Target: acyl-CoA thioester hydrolase, possibly a single domain of it: MKNKTFSQSKEKQPDIKSDKPSNTDSFRYKFQIETRFADFDMMGHVNNVTYFTYLEIARTKYWSHAISWDWEKTGVVVAQASMDYINPIFIKDKISIYVRTSRIGNSSFDLDYIIVKHLGDTEQICSRGKTVCVAFDYATQKAISIPEAEKNQMIQYEQL

Starting minibinder, 64 residues: MSKITFRFDFGGRTYTVEVPVDEDEDGEYQSSADFDFARAIATIRLPDREIVFDVNRGIIEEFR

Co-folded model of the target and the binder:
């Protein structure tokens, strides 16, 4: 049997799980999620698919209202997503989601998310998420550089 | 213990993975789910194992 020769060490791709925030202190954008009866399974917990739906709703709001992303000109695809499950969400819970941009590359940028439930005057963390987003031209099916306007808005909003 | 259920459609079958969620035990998360959409790989990390769904290779792997 012929062994394959490696010219360099086998490298693992970076694990998206690292660098998720542990609290909401550095977040500037918060969006209250309107839950629906269909969001919950028979045990009264939010379904796993729905957590990622909450991320999608929140980042769309974040891009439209906080950093003014022009969806009509520039596409975005999610290359990677990560979720830490900490506390379940029940049907009576009032929940909000925090969103920030935590890293900006040439074509990619990372969004961080924290989903909280409201407990009177305090918040309890339910989950922490991260998405690696890539600016994308749907017509050419290729990654593109983040447009300067959207890049500058993210930098200015997040004070990077 | 509470749980969250993932459902994956894979090879014409539906796979269900329960992800345990420990409420405020010490502020540490107990489980996670990671998706790499370019490679079509999902990784579910539990306290005692890791389950990898590799859609393009048509395999499910479990690591202790």
């Amino acid at each position: 049997m012929k062994n394959k020769t490696f010219s360099q060490s086998k490298e693992k791709q970076p694990d998206i799980k690292s660098d998720k925030p542990s609290n909401t202190d550095s977040f500037r954008y918060k969006f209250q999620i309107e839950t629906r009866f269909a969001d919950f399974d028979m045990m009264g917990h939010v379904n796993n698919v729905t957590y990622f739906t909450y991320l999608e709703i929140a980042r769309t709001k974040y891009w439209s209202h906080a950093i003014s992303w022009d969806w009509e000109k520039t596409g975005v695809v999610v290359a990677q997503a990560s979720m830490d499950y900490i506390n379940p969400i029940f049907i009576k819970d009032k929940i909000s989601i925090y969103v920030r941009t935590s890293r900006i590359g040439n074509s990619s940028f990372d969004l961080d998310y924290i989903i909280v439930k409201h407990l009177g005057d305090t918040e309890q963390i339910c989950s922490r998420g991260k998405t690696v987003c890539v600016a994308f031209d749907y017509a050419t099916q290729k990654a593109i550089s983040i447009p300067e306007a959207e890049k500058n808005q993210m930098i200015q909003y997040e004070q990077l | 213990m509470s749980k969250i259920t993932f459902r994956f459609d894979f090879g014409g079958r539906t796979y269900t993975v329960e992800v345990p969620v420990d409420e405020d035990e010490d502020g540490e998360y107990q489980s996670s789910a990671d998706f790499d959409f370019a490679r079509a790989i999902a990784t579910i990390r539990l306290p005692d194992r890791e389950i990898v769904f590799d859609v393009n290779r048509g395999i499910i792997e479990e690591f202790r």

All structures and changes in binding described here were predicted by computation, and none was observed in an experiment.

## Variant 1: A33N and F37A

The binder mutation A33N put a polar amide in the third strand, and F37A removed an aromatic ring from the loop after it. Neither original residue had known contacts, because the starting design could not be placed reliably on the target.

The variant ranked worse than the starting design. Its position on the target was just as uncertain, so contacts offered no explanation, and both mutations were dropped.

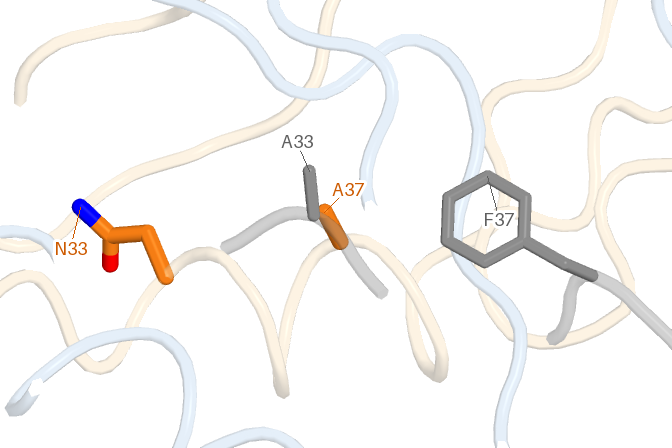
A33N and F37A, with the old binder laid onto the new pose, old side chains in gray and new ones in orange; target residues, blue in the close-ups, are too distant to appear here. Dashes in these pictures mark polar contacts in a single prediction; a bond that most other predictions lack is treated as absent in the text.

## Variant 2: V21R

V21R replaced a small hydrophobic residue in the binder's second strand with a long, positively charged one. The valine had no assignable partner on the target.

Predicted affinity was essentially unchanged. The complex still had no well-defined arrangement, and the valine stayed.

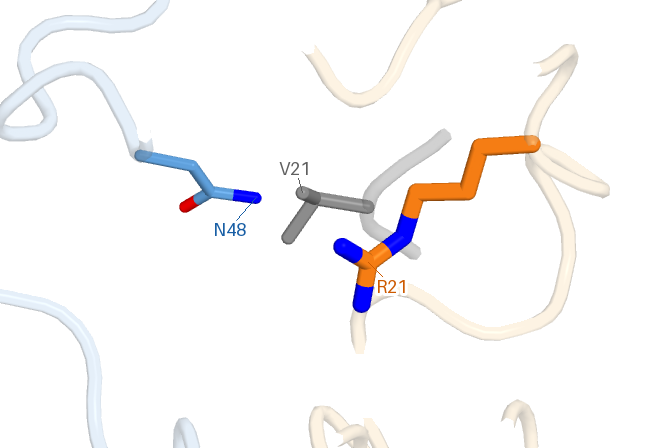
V21R and target N48, with the old binder laid onto the new pose.

## Variant 3: R7F

In the binder's first strand, R7F traded a positive charge for an aromatic ring. What the arginine touched was likewise unknown.

This variant ranked about level with the starting design. The added hydrophobic surface did not settle the binder onto a site, and the mutation was not kept.

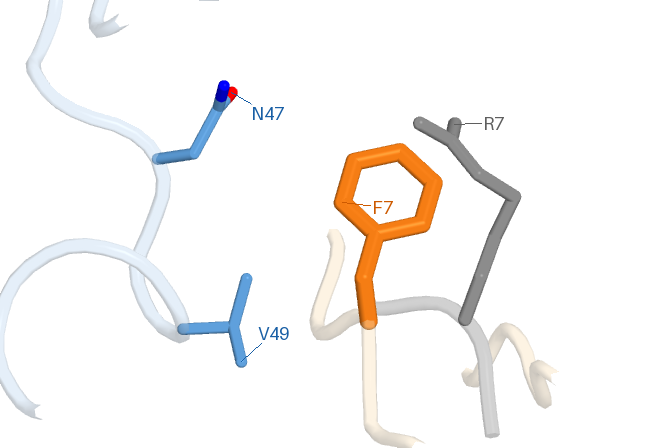
R7F and target N47 and V49, with the old binder laid onto the new pose.

## Variant 4: Q30G and F37Y

Q30G removed a side chain from the binder's third strand, while F37Y added a hydroxyl to the ring in the following loop. Neither Q30 nor F37 had contacts that could be trusted.

The predicted effect was positive, and this became the best design so far, carrying both mutations forward. The binder now had a defined position. Its G30 formed a backbone hydrogen bond with the backbone of target Y85. Its Y37 lay against target V78, A79, Q80 and A81 and made a second such bond with A79.

Binder A33 and F35 also paired with the backbone of target M83 and A81, respectively. Rising binder numbers met falling target numbers, the pattern of two antiparallel β-strands. Glycine may have let one end of the strand fit closely while tyrosine secured the other, but their contributions could not be separated.

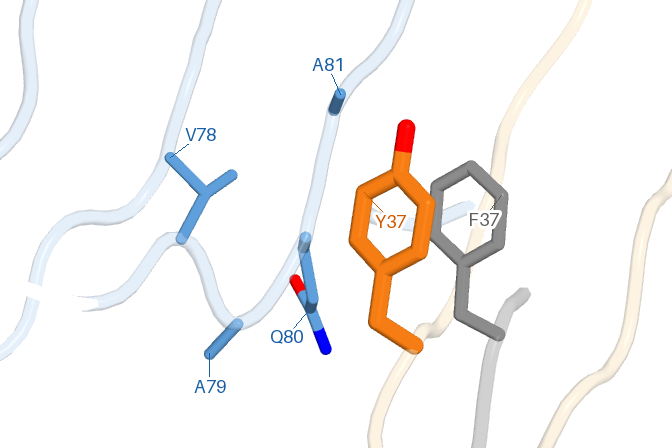
F37Y beside target V78, A79, Q80 and A81.

## Variant 5: I4Q and F35L

I4Q made a position in the binder's first strand polar, and F35L replaced a ring in the third strand with a smaller aliphatic group. I4 had only grazed target N48. F35 had rested against target F52 and shared a backbone hydrogen bond with target A81.

Predicted affinity was far lower, and the variant was discarded. The binder could no longer be placed with confidence. Leucine can make the same backbone bond as phenylalanine, so the loss may have come from the missing ring, from disturbed hydrophobic packing around binder position 4, or from both.

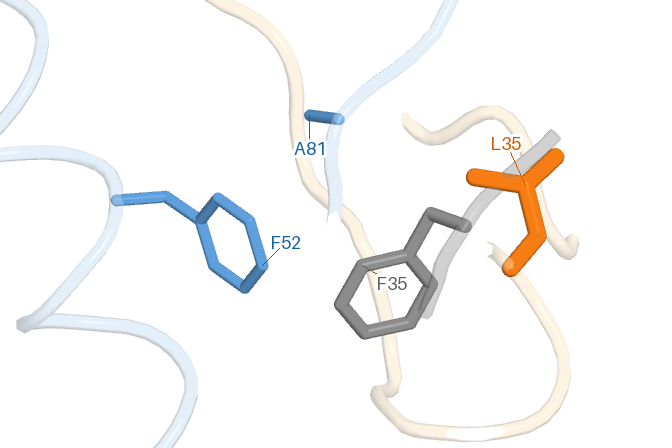
F35L with target F52 and A81.

## Variant 6: G58A

G58A added a single methyl group in the binder's sixth strand. The glycine had made no consistent contact with the target.

The variant ranked far worse than the best design so far, and the defined binding mode disappeared. Interface contacts did not explain this. Glycine fits tight spaces and backbone angles that alanine cannot, so the binder's own fold may have depended on it. G58 was retained.

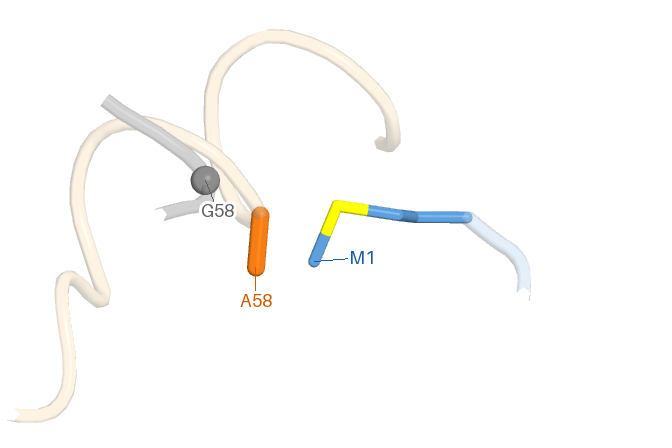
G58A and target M1, with the variant laid onto the earlier design's pose.

## Variant 7: E61S and E62Y

E61S and E62Y removed two negative charges from the binder's sixth strand. Neither glutamate had a lasting partner on the target.

The predicted effect was negative, so both glutamates stayed. The binder's placement again became uncertain. An indirect effect on its fold or overall charge was possible, but the contacts gave no answer.

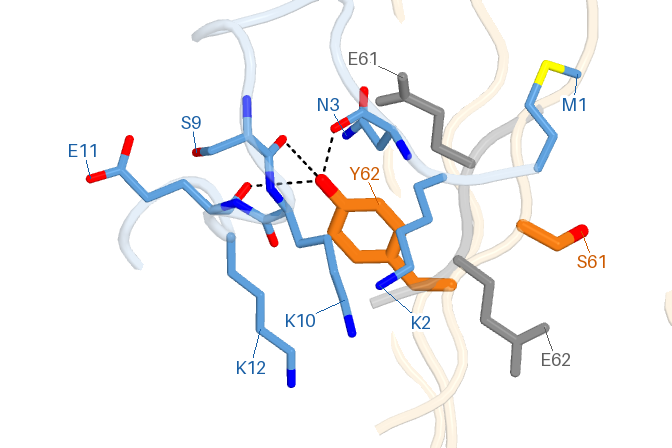
E61S and E62Y with target residues including M1, K2, K10 and K12.

## Variant 8: A33T and D34T

A33T and D34T placed two threonines in the middle of the binder's pairing strand. A33 had made a backbone hydrogen bond with target M83 and touched target Y85, while D34 had leaned on target S82.

The variant ranked far better and took over as the best design so far, with both threonines retained. Binder T33 kept the bond to target M83 and the contact with Y85, and added a hydrogen bond to Y85. Binder T34 reached target Q80 as well as S82. The binder also shifted, so that its F6 no longer pressed against target N48 and its F35 left target F52.

Threonine branches at its β-carbon and favors extended strands more than alanine or aspartate does. It also offers both a hydroxyl for hydrogen bonding and a methyl for packing. A better-formed strand with extra contacts was therefore a plausible cause, although neither mutation was tested alone.

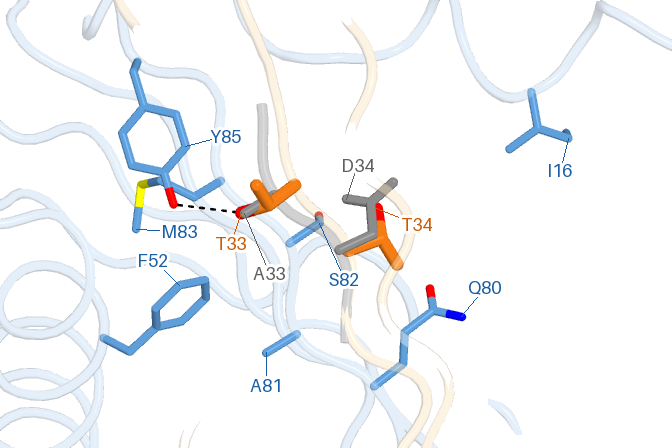
A33T and D34T among target residues including Q80, S82, M83 and Y85.

## Variant 9: R7I and F35L

This variant combined R7I with F35L. Binder R7 had been linked to target N48 by a hydrogen bond involving the backbone, and binder F35 had paired with the backbone of target A81.

The predicted effect was strongly negative, and neither mutation was kept. No reliable arrangement of the complex remained. Both variants containing F35L had now lost their placement, which suggested that the ring mattered, perhaps in supporting the strand. Each had carried a second mutation, however, so the case was not settled.

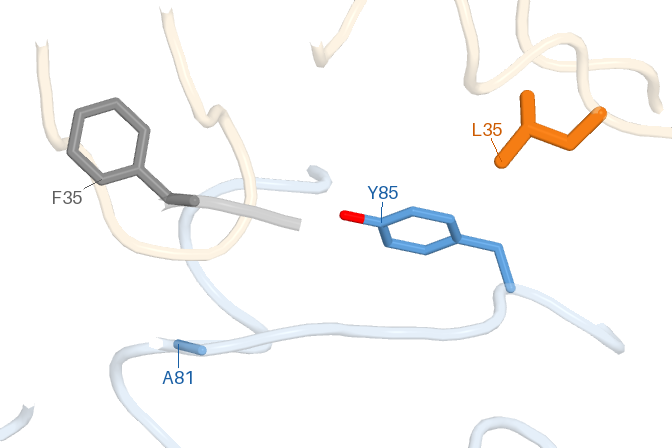
F35L with target A81 and Y85, the variant laid onto the earlier design's pose.

## Variant 10: R7H

R7H on its own replaced the binder arginine that bonded to target N48 with a shorter, mostly uncharged ring.

Predicted affinity was lower than for the best design so far, and arginine stayed. Binder H7 preserved the backbone hydrogen bond to target N48 and even gained a contact with target V49, so the contacts did not account for the drop. Arginine's charge or reach may have helped in some less direct way.

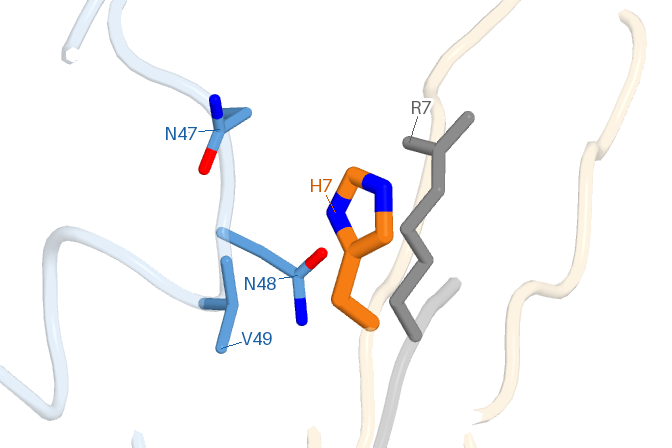
R7H near target N47, N48 and V49.

## Variant 11: G30S and T34A

Within the binder's pairing strand, G30S added a small polar side chain and T34A trimmed a branched one. G30 had bonded to the backbone of target Y85, and T34 had lain against target Q80 and S82.

This pair ranked far worse and was set aside. The binder's position was no longer well defined. Serine may have crowded a spot that suited glycine, and alanine may have given up both packing and strand preference. Either or both could have been responsible.

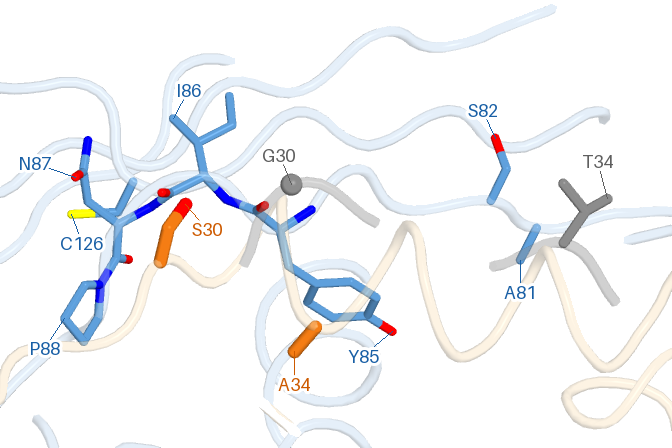
G30S and T34A with target residues including A81, S82 and Y85, the variant laid onto the earlier design's pose.

## Variant 12: T16P

T16P introduced a proline into the binder's second strand, at a position with no regular contact with the target.

Predicted affinity was higher, making this the best design so far, and P16 was carried forward. The proline did not engage the target either, so contacts could not explain the gain. Proline often disrupts strands because it lacks a backbone NH, but here its rigidity may have favored a useful shape of the binder.

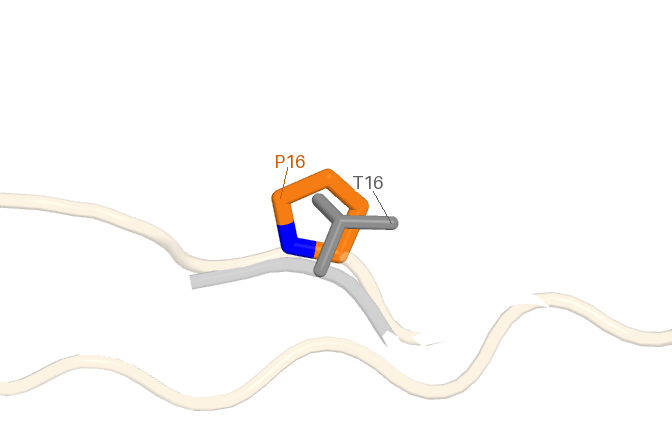
T16P, with no target residue close enough to be drawn.

## Variant 13: R7H and Y29F

R7H was now paired with Y29F, which removed a hydroxyl in the loop before the binder's pairing strand. R7 had its backbone hydrogen bond to target N48, and Y29 had nestled against target Y85, I86, N87 and P88.

The predicted effect was roughly neutral, and the best design so far was left as it was. Binder H7 again kept the bond to target N48 and touched V49. Binder F29 met the same four target residues as the tyrosine, suggesting that the ring supplied most of that contact.

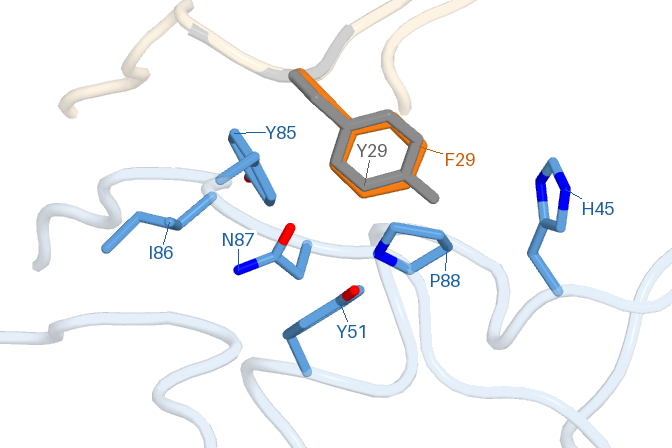
Y29F with target H45, Y51, Y85, I86, N87 and P88.

## Variant 14: G30F and S31F

G30F and S31F put two large rings at the start of the binder's pairing strand. Both small residues had formed backbone hydrogen bonds with target Y85.

Predicted affinity was much lower, and the variant was dropped. Binder F31 kept its bond and rested its ring on target Y85, but binder F30 lost its bond and only brushed that residue. The whole binder moved. Its F6 gained contacts with target N48 and Y85, its Y29 paired with the backbone of target I86, and its E28 lost contact with target Y85.

The added bulk probably forced the strand out of its preferred fit, and the new contacts did not compensate. This agreed with a need for glycine at binder position 30, without isolating it.

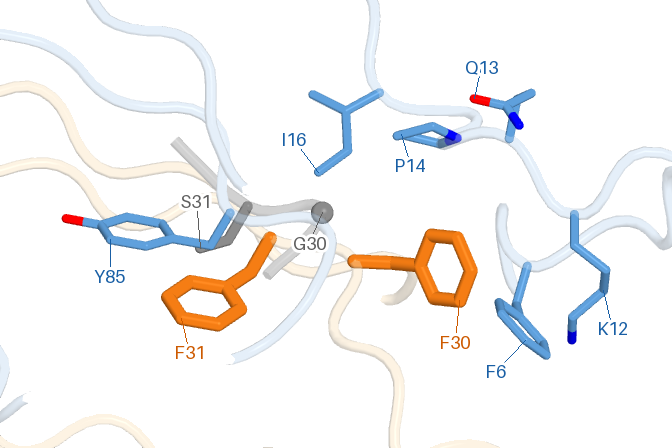
G30F and S31F with target residues including P14, I16 and Y85, the old binder laid onto the new pose.

## Variant 15: F6Y and S31T

F6Y added a hydroxyl in the binder's first strand, and S31T added a methyl in the third. F6 had been in only light contact with target N48 and Y85, while S31 had bonded to the backbone of target Y85.

The ranking hardly moved, and neither mutation was adopted. Both new residues reproduced the old contacts, and binder T5 gained a backbone hydrogen bond to target N48. These modest additions seemed to fit without disturbing the strand pairing.

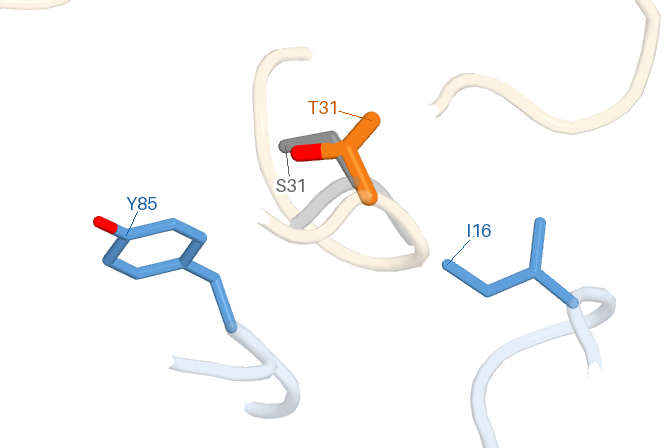
S31T with target I16 and Y85.

## Variant 16: R7H

R7H was tested alone again, this time in the binder carrying P16. The arginine still made its backbone hydrogen bond to target N48.

The variant ranked worse, and R7 remained. Binder H7 kept that bond and touched target V49. Elsewhere, binder T5 bonded to target N48, binder F6 settled against target Y85, and binder F35 regained target F52. As in variant 10, additional contacts came with lower predicted affinity, and they left the result unexplained.

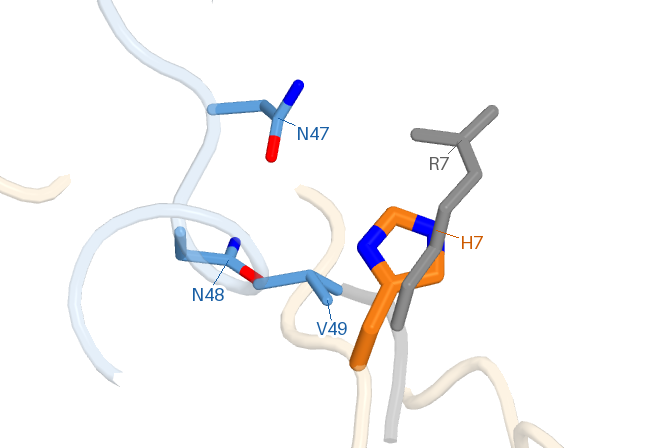
R7H beside target N47, N48 and V49.

## Variant 17: Y29F

Y29F alone removed the hydroxyl from the binder ring that lay against target Y85, I86, N87 and P88.

Predicted affinity stayed about the same, so the tyrosine was kept. Binder F29 held all four contacts and also reached target H45. With the mutation isolated, the hydroxyl appeared dispensable, as expected for a residue that works mainly by covering surface with its ring.

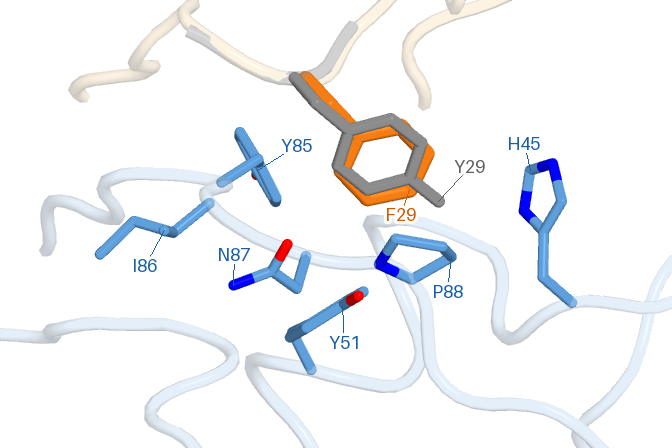
Y29F among target H45, Y51, Y85, I86, N87 and P88.

## What the predictions favored

The best design overall was variant 12, which carried T16P, Q30G, A33T, D34T and F37Y. It ranked far better than the starting design and had a confidently modelled interface.

Final sequence: MSKITFRFDFGGRTYPVEVPVDEDEDGEYGSSTTFDYARAIATIRLPDREIVFDVNRGIIEEFR

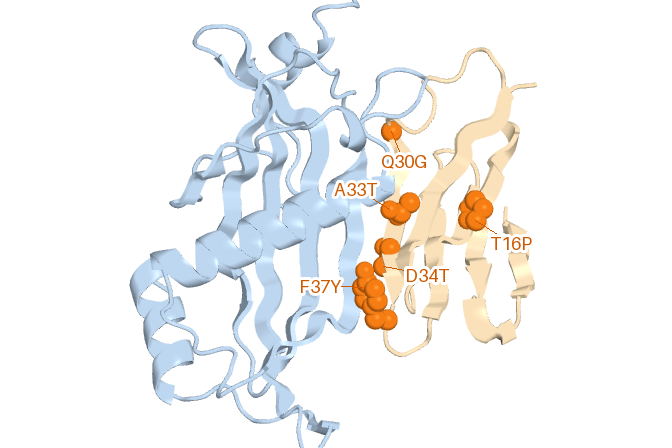
The whole final complex, with the target in pale blue, the binder in pale orange and the side chains that differ from the start as orange spheres.

The predictions favored a binder that paired a strand with target residues 78 to 85. Backbone hydrogen bonds joined binder G30 and S31 to target Y85, binder T33 to target M83, binder F35 to target A81, and binder Y37 to target A79. Target Y85 was the hub, also meeting binder E28, Y29 and the side chain of T33. Binder S32 rested on target D84, and a second patch linked binder R7 and D9 to target N48 and V49.

At each end of the binder strand, the favored side chain was aromatic: tyrosine or phenylalanine at 29 against target residues 85 to 88, and tyrosine at 37 against target residues 78 to 81. Between them, the predictions favored glycine at 30, serine or threonine at 31, threonines at 33 and 34, and phenylalanine at 35, although these preferences came from paired mutations. Arginine was preferred to histidine at binder position 7 whenever that was the only change. Away from the interface, proline at 16 and glycine at 58 were favored.

The changes to avoid, according to the predictions, were bulky rings at binder positions 30 and 31 together, serine at 30 with alanine at 34, alanine at 58, and replacing both E61 and E62. Leucine at 35 was also suspect. Extra contacts alone did not ensure higher predicted affinity, and the favored designs kept the strand pairing intact, with small, strand-compatible side chains between its aromatic residues.